The target was the nitrous oxidase accessory protein NosL from Thermaceae: MHRRTLILSLPFLLQALAAPRALRVGVEACPYCFMTILDARHAAQAVNPQGKAFSYDDPACLLDQLNGWGGPSLTAKEVYLADFAASTRTAPRWIPAEGAVLYHHPRIRTPMGSGLLAFASREALEGHLKERPERAGGRILTWVQALKEGEKRPWVPADILSPPKAP

The starting nanobody, numbered sequentially like the target, was: ELQLVESGGGLVQAGGSLTVSCAASGFIFEYYIVGWSRQAPGKERELVAYIKTNGDTNYEDTVKGRFTISRDNAKNTLYLQMNSLKPEDTAMYYCARSRHPRNGRPYWGQGTQVTVSG

Co-folded model of the target and the binder:
């Protein structure tokens, strides 16, 4: 076995270690909500400047963590979303967030109740709505728009700061 | 055990200033939004201000420009600097921590009384 075999293995290993990382469904937990990630079609991934990847069970968990609604401080160098149309429950098809088409409909059931889905393209979204016409009437957003909207109000529906009840 | 302990309340003249503090323990302080609520006699408890984990702040309109919320994550301490105090600011002030997004409940302290005489 010569150096040629090692060279071929090295590019493959670098690809496997580089972002986006493969998701271990049923094993990894979201650092925001602490739930085990059970459905890769809704997954998200953030990569920090040190190259560490963090996996999320809902794009809303990552949006809300980035906006300071909870969880550890995070600076994301790269963000990936699972394409809902091309992903399966056990395997995400990762897309860069800056090119994703986000779709929000408040009645779409998602792991954290956000109603957010991500798609690789308008065509993928339109195909989904053709298959699920009851989901029509939502809003299309970019990642940047979703992040901006989340500054004032978290995407995860929660009673985050209800007035405390006096003891 | 999880605790939020407020201090620094007292009697102050209208137009004066006061800082209240909250010492937190029993949880990872920097992972949570923390804030202040208040309850005046005969009124419902209201949120006054909160500070996010990234340092972003939010204020109720009636205190904006007069009150400053801050946090010191190294000391697990939350502060509320209150300036230009009015008799209407008289209330019990409660430190609050956000719920965990999935399963938690919000938590608050026993409160510290602020009385503004006029």
């Amino acid at each position: 076995m010569h150096r040629r075999t090692l060279i071929l293995s090295l590019p493959f290993l670098l690809q496997a270690l580089a972002a986006p990382r493969a998701l271990r469904v049923g094993v990894e937990a979201c650092p925001y909500c602490f739930m085990t990630i059970l459905d890769a079609r809704h997954a998200a991934q953030a990569v920090n400047p040190q190259g560490k990847a963090f996996s999320y069970d809902d794009p809303a968990c990552l949006l809300d963590q980035l906006n300071g609604w909870g969880g550890p401080s995070l600076t994301a160098k790269e963000v990936y979303l699972a394409d809902f149309a091309a992903s399966t429950r056990t395997a995400p098809r990762w897309i860069p967030a800056e090119g994703a088409v986000l779709y929000h409909h408040p009645r779409i059931r998602t792991p954290m109740g956000s109603g957010l889905l991500a798609f690789a393209s308008r065509e993928a979204l339109e195909g989904h709505l053709k298959e699920r016409p009851e989901r029509a009437g939502g809003r299309i957003l970019t990642w940047v728009q979703a992040l901006k909207e989340g500054e004032k109000r978290p995407w995860v529906p929660a009673d985050i700061l209800s007035p405390p009840k006096a003891p | 055990e999880l605790q939020l302990v407020e201090s620094g309340g007292g009697l102050v003249q209208a137009g004066g200033s006061l800082t209240v503090s909250c010492a937190a323990s029993g949880f990872i302080f920097e992972y949570y939004i923390v804030g202040w609520s208040r309850q005046a006699p005969g009124k419902e408890r209201e949120l006054v201000a909160y500070i996010k984990t990234n340092g972003d702040t939010n204020y109720e309109d009636t205190v904006k420009g007069r009150f400053t919320i801050s946090r010191d994550n190294a000391k697990n301490t939350l502060y509320l600097q209150m300036n230009s105090l009015k008799p209407e600011d008289t209330a019990m002030y409660y430190c609050a921590r956000s719920r965990h997004p999935r399963n938690g409940r919000p938590y608050w302290g026993q409160g510290t009384q602020v009385t503004v005489s006029g």

All structures and binding outcomes described here were computed, and none was measured.

The first round made the mutation R102L in the binder's CDR3, where the arginine had rested against target M35. The change impaired predicted binding, and the starting design was retained. The variant could not be placed reliably on the target, but leucine may have lacked the reach that this position needed.

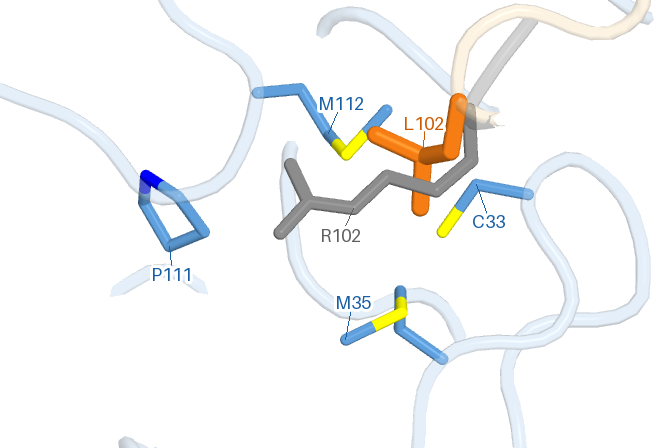
R102L near target C33, M35 and M112, with the old side chain in gray, the new one in orange and target residues in blue. Here and below, any dashes link polar atoms that lie close in one sampled model; the text counts only contacts that most of the models share.

The second round paired Y31L in CDR1 with Y50V in CDR2. Y31 had lain against target G71 and P72, with a backbone hydrogen bond to G71, while Y50 had touched target L161. The variant was predicted to bind less well and was dropped. No dependable complex emerged. The loss of a broad aromatic surface was a plausible cause, although neither mutation could be singled out.

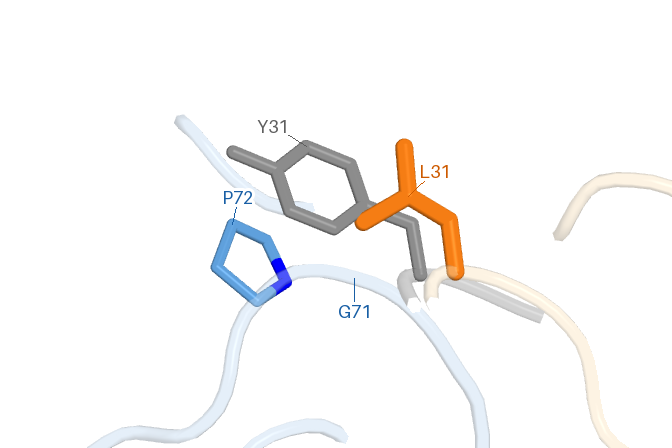
Y31L beside target G71 and P72.

Round three introduced I33V in CDR1, where isoleucine had contacted target W69 and L161. The substitution enhanced computed affinity and was carried forward. Valine kept both contacts and added target I160, suggesting that a side chain shorter by one carbon settled more easily into this hydrophobic patch.

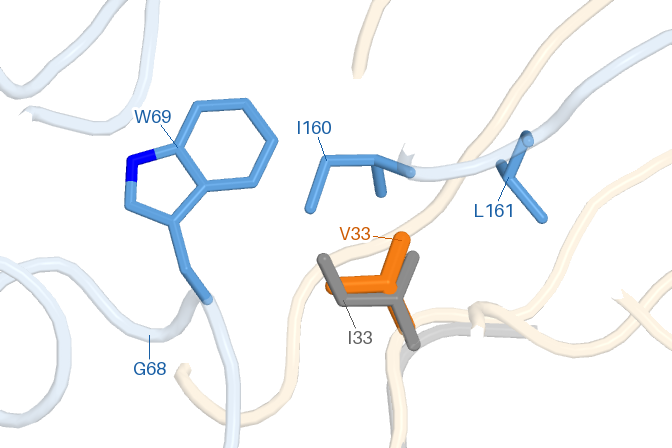
I33V among target W69, I160 and L161.

In round four, CDR1 was altered by Y31W and V33D, replacing the tyrosine on target G71 and P72 and the valine on target W69, I160 and L161. The binder's modelled grip loosened greatly, and both mutations were discarded. There was no trustworthy structure to inspect. Burying a carboxylate among hydrophobic residues was probably costly, but the tryptophan's contribution could not be separated.

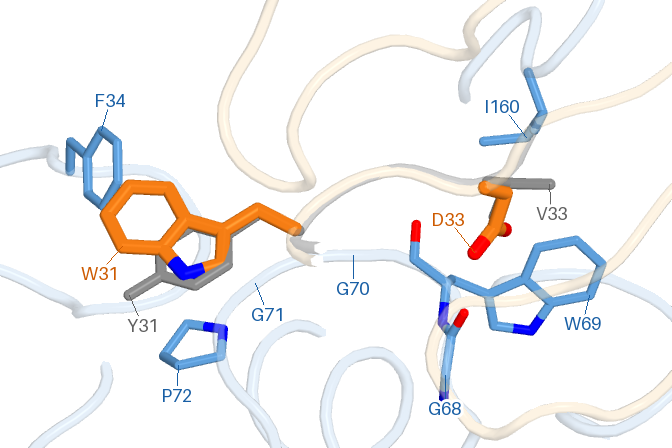
V33D and Y31W laid onto the earlier design's pose, near target W69, G71, P72 and I160.

Round five tested T53N in CDR2. The threonine had sat against target G68 and G70, hydrogen bonding to the G68 backbone through both its main chain and its side chain. Swapped into the best design so far, asparagine severely impaired predicted binding and was rejected. Its side chain bonded to the backbone of G70 and G71 instead, and binder V33 lost target I160. The new bonds apparently could not replace threonine's close fit at G68.

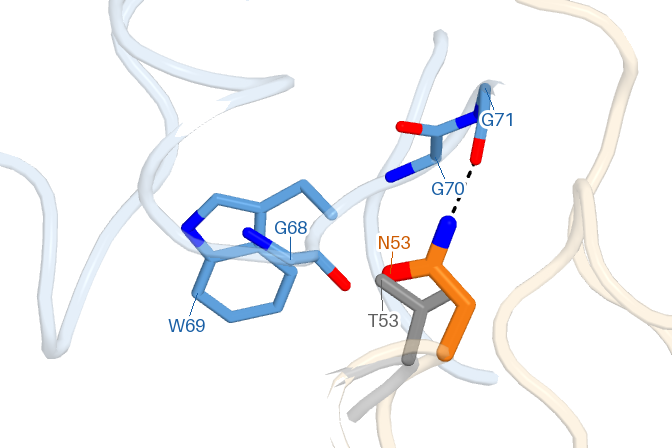
T53N beside target G68, G70 and G71.

Round six made S98L in CDR3, where serine had contacted target I160. The variant was expected to bind better and became the best design so far. Leucine only grazed I160, but neighbouring binder R99 gained a salt bridge to target D64, a contact with P154 and a hydrogen bond to the V156 backbone. Binder V33 and H100 lost target I160 and F34, respectively. The benefit may therefore have come indirectly, through a resettling of the loop.

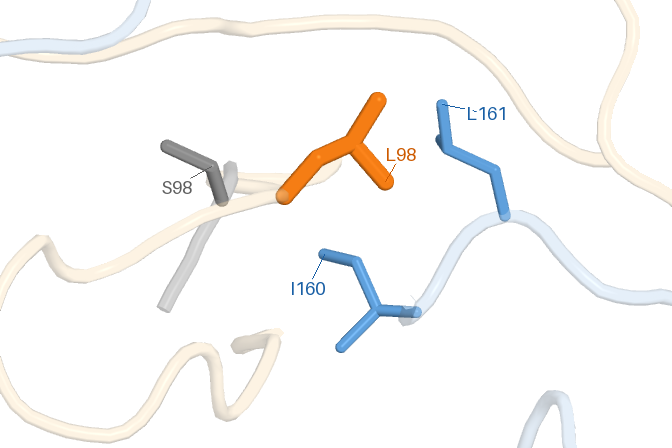
S98L near target I160 and L161.

Round seven introduced T53P, replacing the threonine bonded to target G68. The substitution sharply reduced predicted affinity and was not kept. Although no binding mode could be assigned with confidence, proline has neither a backbone NH nor a hydroxyl, and it probably disrupted the pairing with G68.

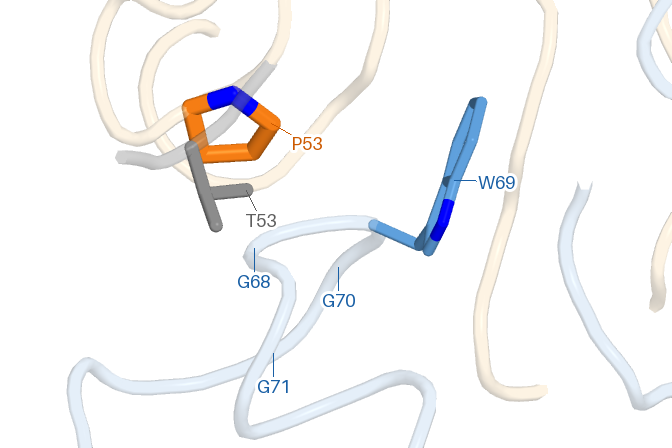
T53P beside the target loop from G68 to G71.

In round eight, the binder was altered by N103L, at a CDR3 position with no stable target contact. Its computed grip stayed about the same, so the mutation was set aside. Leucine reached target F34, while binder H100 and P101 gained target Y32 and V156, respectively. However, binder R99 exchanged its interactions with target D64, P154 and V156 for a contact with D159, so gains and losses may have cancelled.

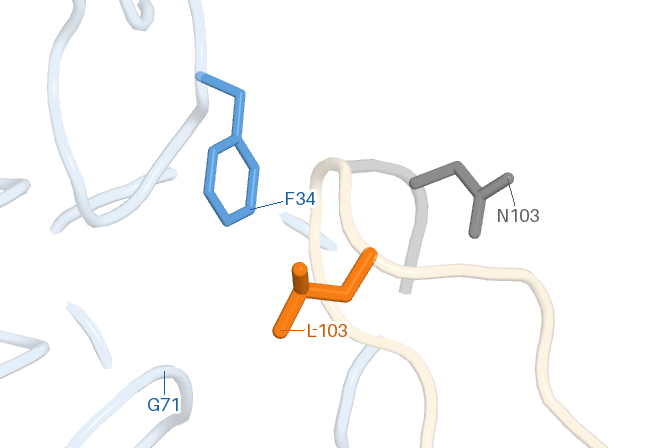
N103L near target F34 and G71, with the old binder laid onto the new pose.

Round nine tested N54P in CDR2, where asparagine had hydrogen bonded to the backbone of target N67 and touched G68. The change greatly impaired modelled binding and was discarded. Proline still touched G68 but lost the hydrogen bond, and binder T53 no longer nestled against G68. Farther away, binder R99 lost its bond to target V156 and binder W108 gained target K165. The missing donor and a constrained backbone probably both contributed.

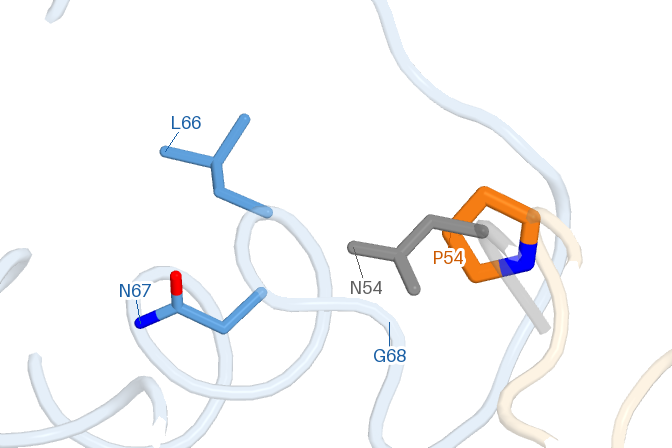
N54P beside target L66, N67 and G68.

Round ten replaced the same asparagine, the partner of target N67 and G68, through N54S. This variant was predicted to bind worse, and asparagine stayed. Serine made only glancing contact with those residues, although binder W108 gained target K165 and A166. Serine can donate a hydrogen bond, but it seemed too short to reach the N67 backbone.

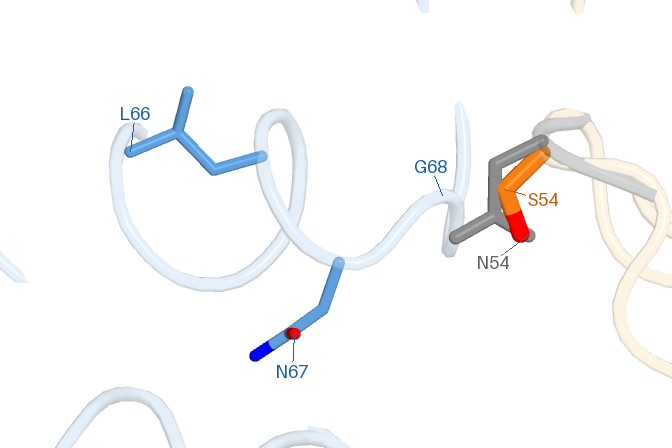
N54S beside target L66, N67 and G68.

Round eleven made R102W, exchanging the CDR3 arginine that lay on target M35. The substitution was roughly neutral for predicted affinity and was not adopted. Tryptophan lay against target C33 and F34 instead, and binder H100 gained target G70, while binder R99 again traded target D64, P154 and V156 for D159. Taken with R102L, this suggested that a long side chain with a flat end mattered more here than positive charge.

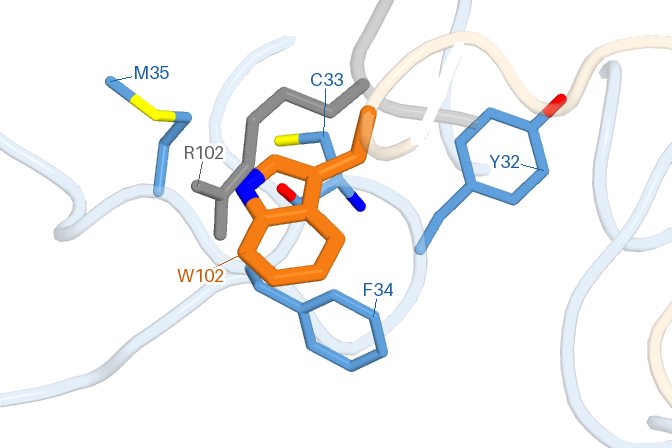
R102W near target Y32, C33, F34 and M35.

In round twelve, T53L replaced the threonine seated against target G68 and G70. The modelled grip became far looser, and threonine was retained. No reliable complex was obtained, but the three replacements at this position together implied that the glycine-rich target loop suited a compact side chain bearing a hydroxyl.

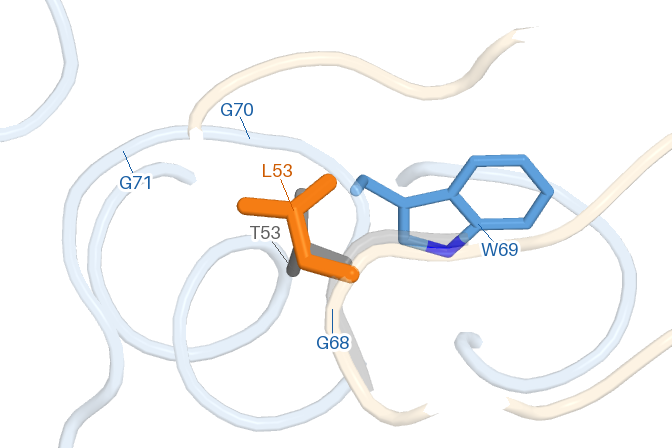
T53L beside target G68, W69 and G70.

Round thirteen combined I28T in CDR1 with N103L in CDR3, where neither original residue had touched the target consistently. Introduced into the best design so far, the pair boosted predicted binding, and both were carried forward. L103 met target F34 and binder R102 gained target C33, while binder R99 lost its bond to target V156. Because N103L alone had been about neutral, the gain appeared to require I28T, by itself or in combination. T28 still had no stable target contact, which left its role unexplained.

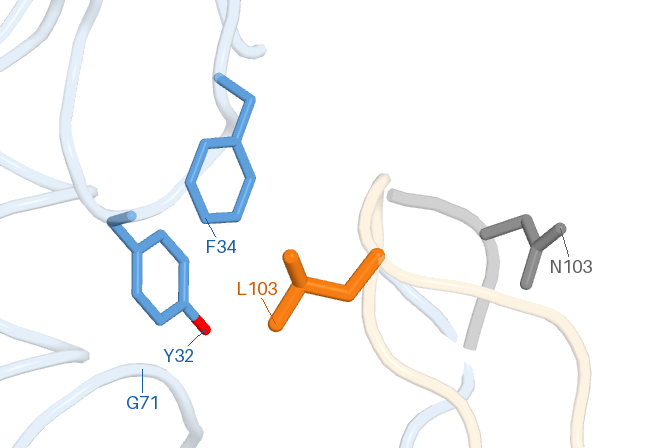
N103L near target Y32, F34 and G71, with the old binder laid onto the new pose.

Round fourteen made Y31A, removing the CDR1 ring that covered target G71 and P72. The variant was computed to bind worse and was dropped. Alanine preserved the backbone hydrogen bond and the contact with G71 but lost P72. Aromatic rings stack well against proline, and that interaction was probably what tyrosine had supplied.

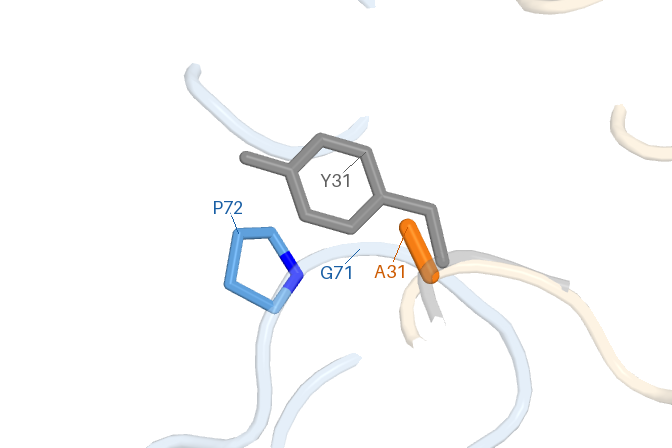
Y31A beside target G71 and P72.

Round fifteen tested V33Y, at a CDR1 valine that by then touched only target W69. The substitution greatly reduced expected affinity and was rejected. The variant's placement was uncertain, but tyrosine was probably too bulky for a site where even isoleucine had fared worse than valine.

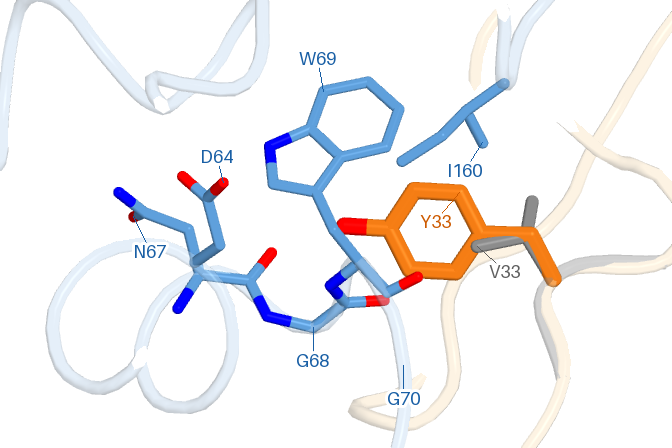
V33Y laid onto the earlier design's pose, near target G68, W69 and I160.

In round sixteen, the binder was altered by V33T and N54S, replacing the valine on target W69 and the asparagine bonded to target N67. Its predicted grip loosened, and neither mutation was kept. The binder shifted, with T33 hydrogen bonding to the W69 backbone and S54 only brushing N67 and G68. Binder Y50 and L98 gained contacts, whereas T53, R102 and L103 lost some. N54S had already been unfavorable alone, so the effect of V33T remained unclear.

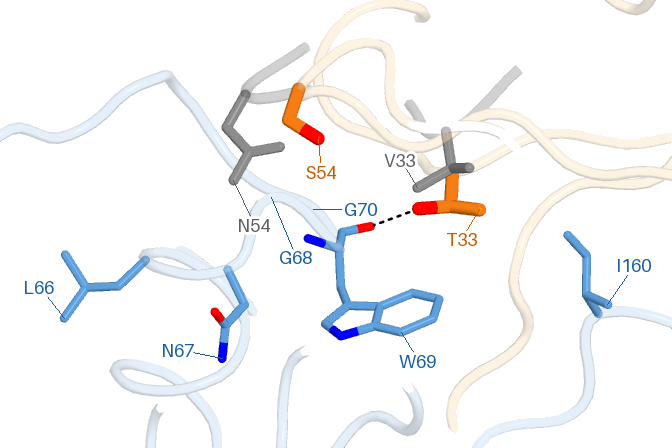
V33T and N54S near target N67, G68, W69 and I160.

Round seventeen introduced Y50D in CDR2, where the tyrosine lay against target W69 and L161. The change severely impaired computed binding and was discarded. Aspartate made no lasting target contact, presumably because a short, charged side chain could not replace a ring on this hydrophobic surface.

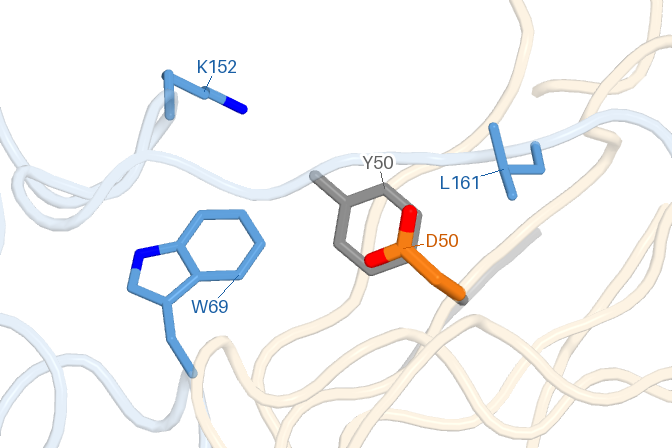
Y50D near target W69, K152 and L161.

Round eighteen made R105G in CDR3, at an arginine with no persistent target contact. The variant was predicted to bind better and was kept. Glycine had no such contact either, although binder H100 gained target C33. Greater backbone freedom or the removal of a charge may have helped the loop settle, but the contacts did not establish a cause.

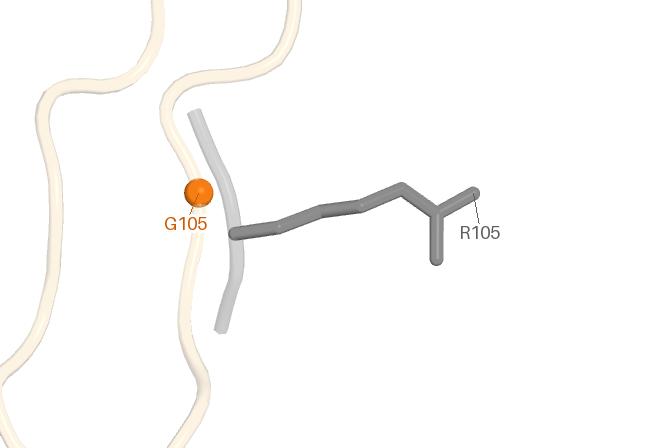
R105G, with no target residue close enough to be drawn.

The best design overall carried I28T, I33V, S98L, N103L and R105G. Its interface was modelled with confidence, and it was predicted to bind far better than the starting design. Its sequence was: ELQLVESGGGLVQAGGSLTVSCAASGFTFEYYVVGWSRQAPGKERELVAYIKTNGDTNYEDTVKGRFTISRDNAKNTLYLQMNSLKPEDTAMYYCARLRHPRLGGPYWGQGTQVTVSG

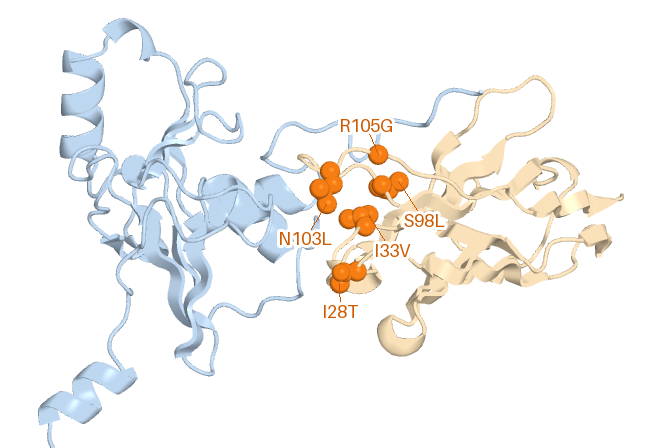
The whole final complex, with the target in pale blue, the binder in pale orange and side chains that differ from the start as orange spheres.

Taken together, the predictions favored a binder that met the backbone of target N67 to G71 with precise hydrogen bonds and covered the hydrophobic surfaces nearby. In CDR2, this meant threonine at 53 and asparagine at 54, alongside K52, which bonded to the backbone of target N67 and E151 but was never varied. Packing was best served by tyrosine at 31 against target P72, a small hydrophobic valine at 33 against target W69, and tyrosine at 50 across target W69 and L161. In CDR3, the favored combination placed leucines at 98 and 103 near target I160 and F34, with a long side chain at 102. Threonine at 28 and glycine at 105 appeared to help indirectly. The predictions argued against bulk at 33, aspartate on the hydrophobic patch, removal of either tyrosine ring, and proline or other replacements that disturbed the hydrogen bonds at 53 and 54.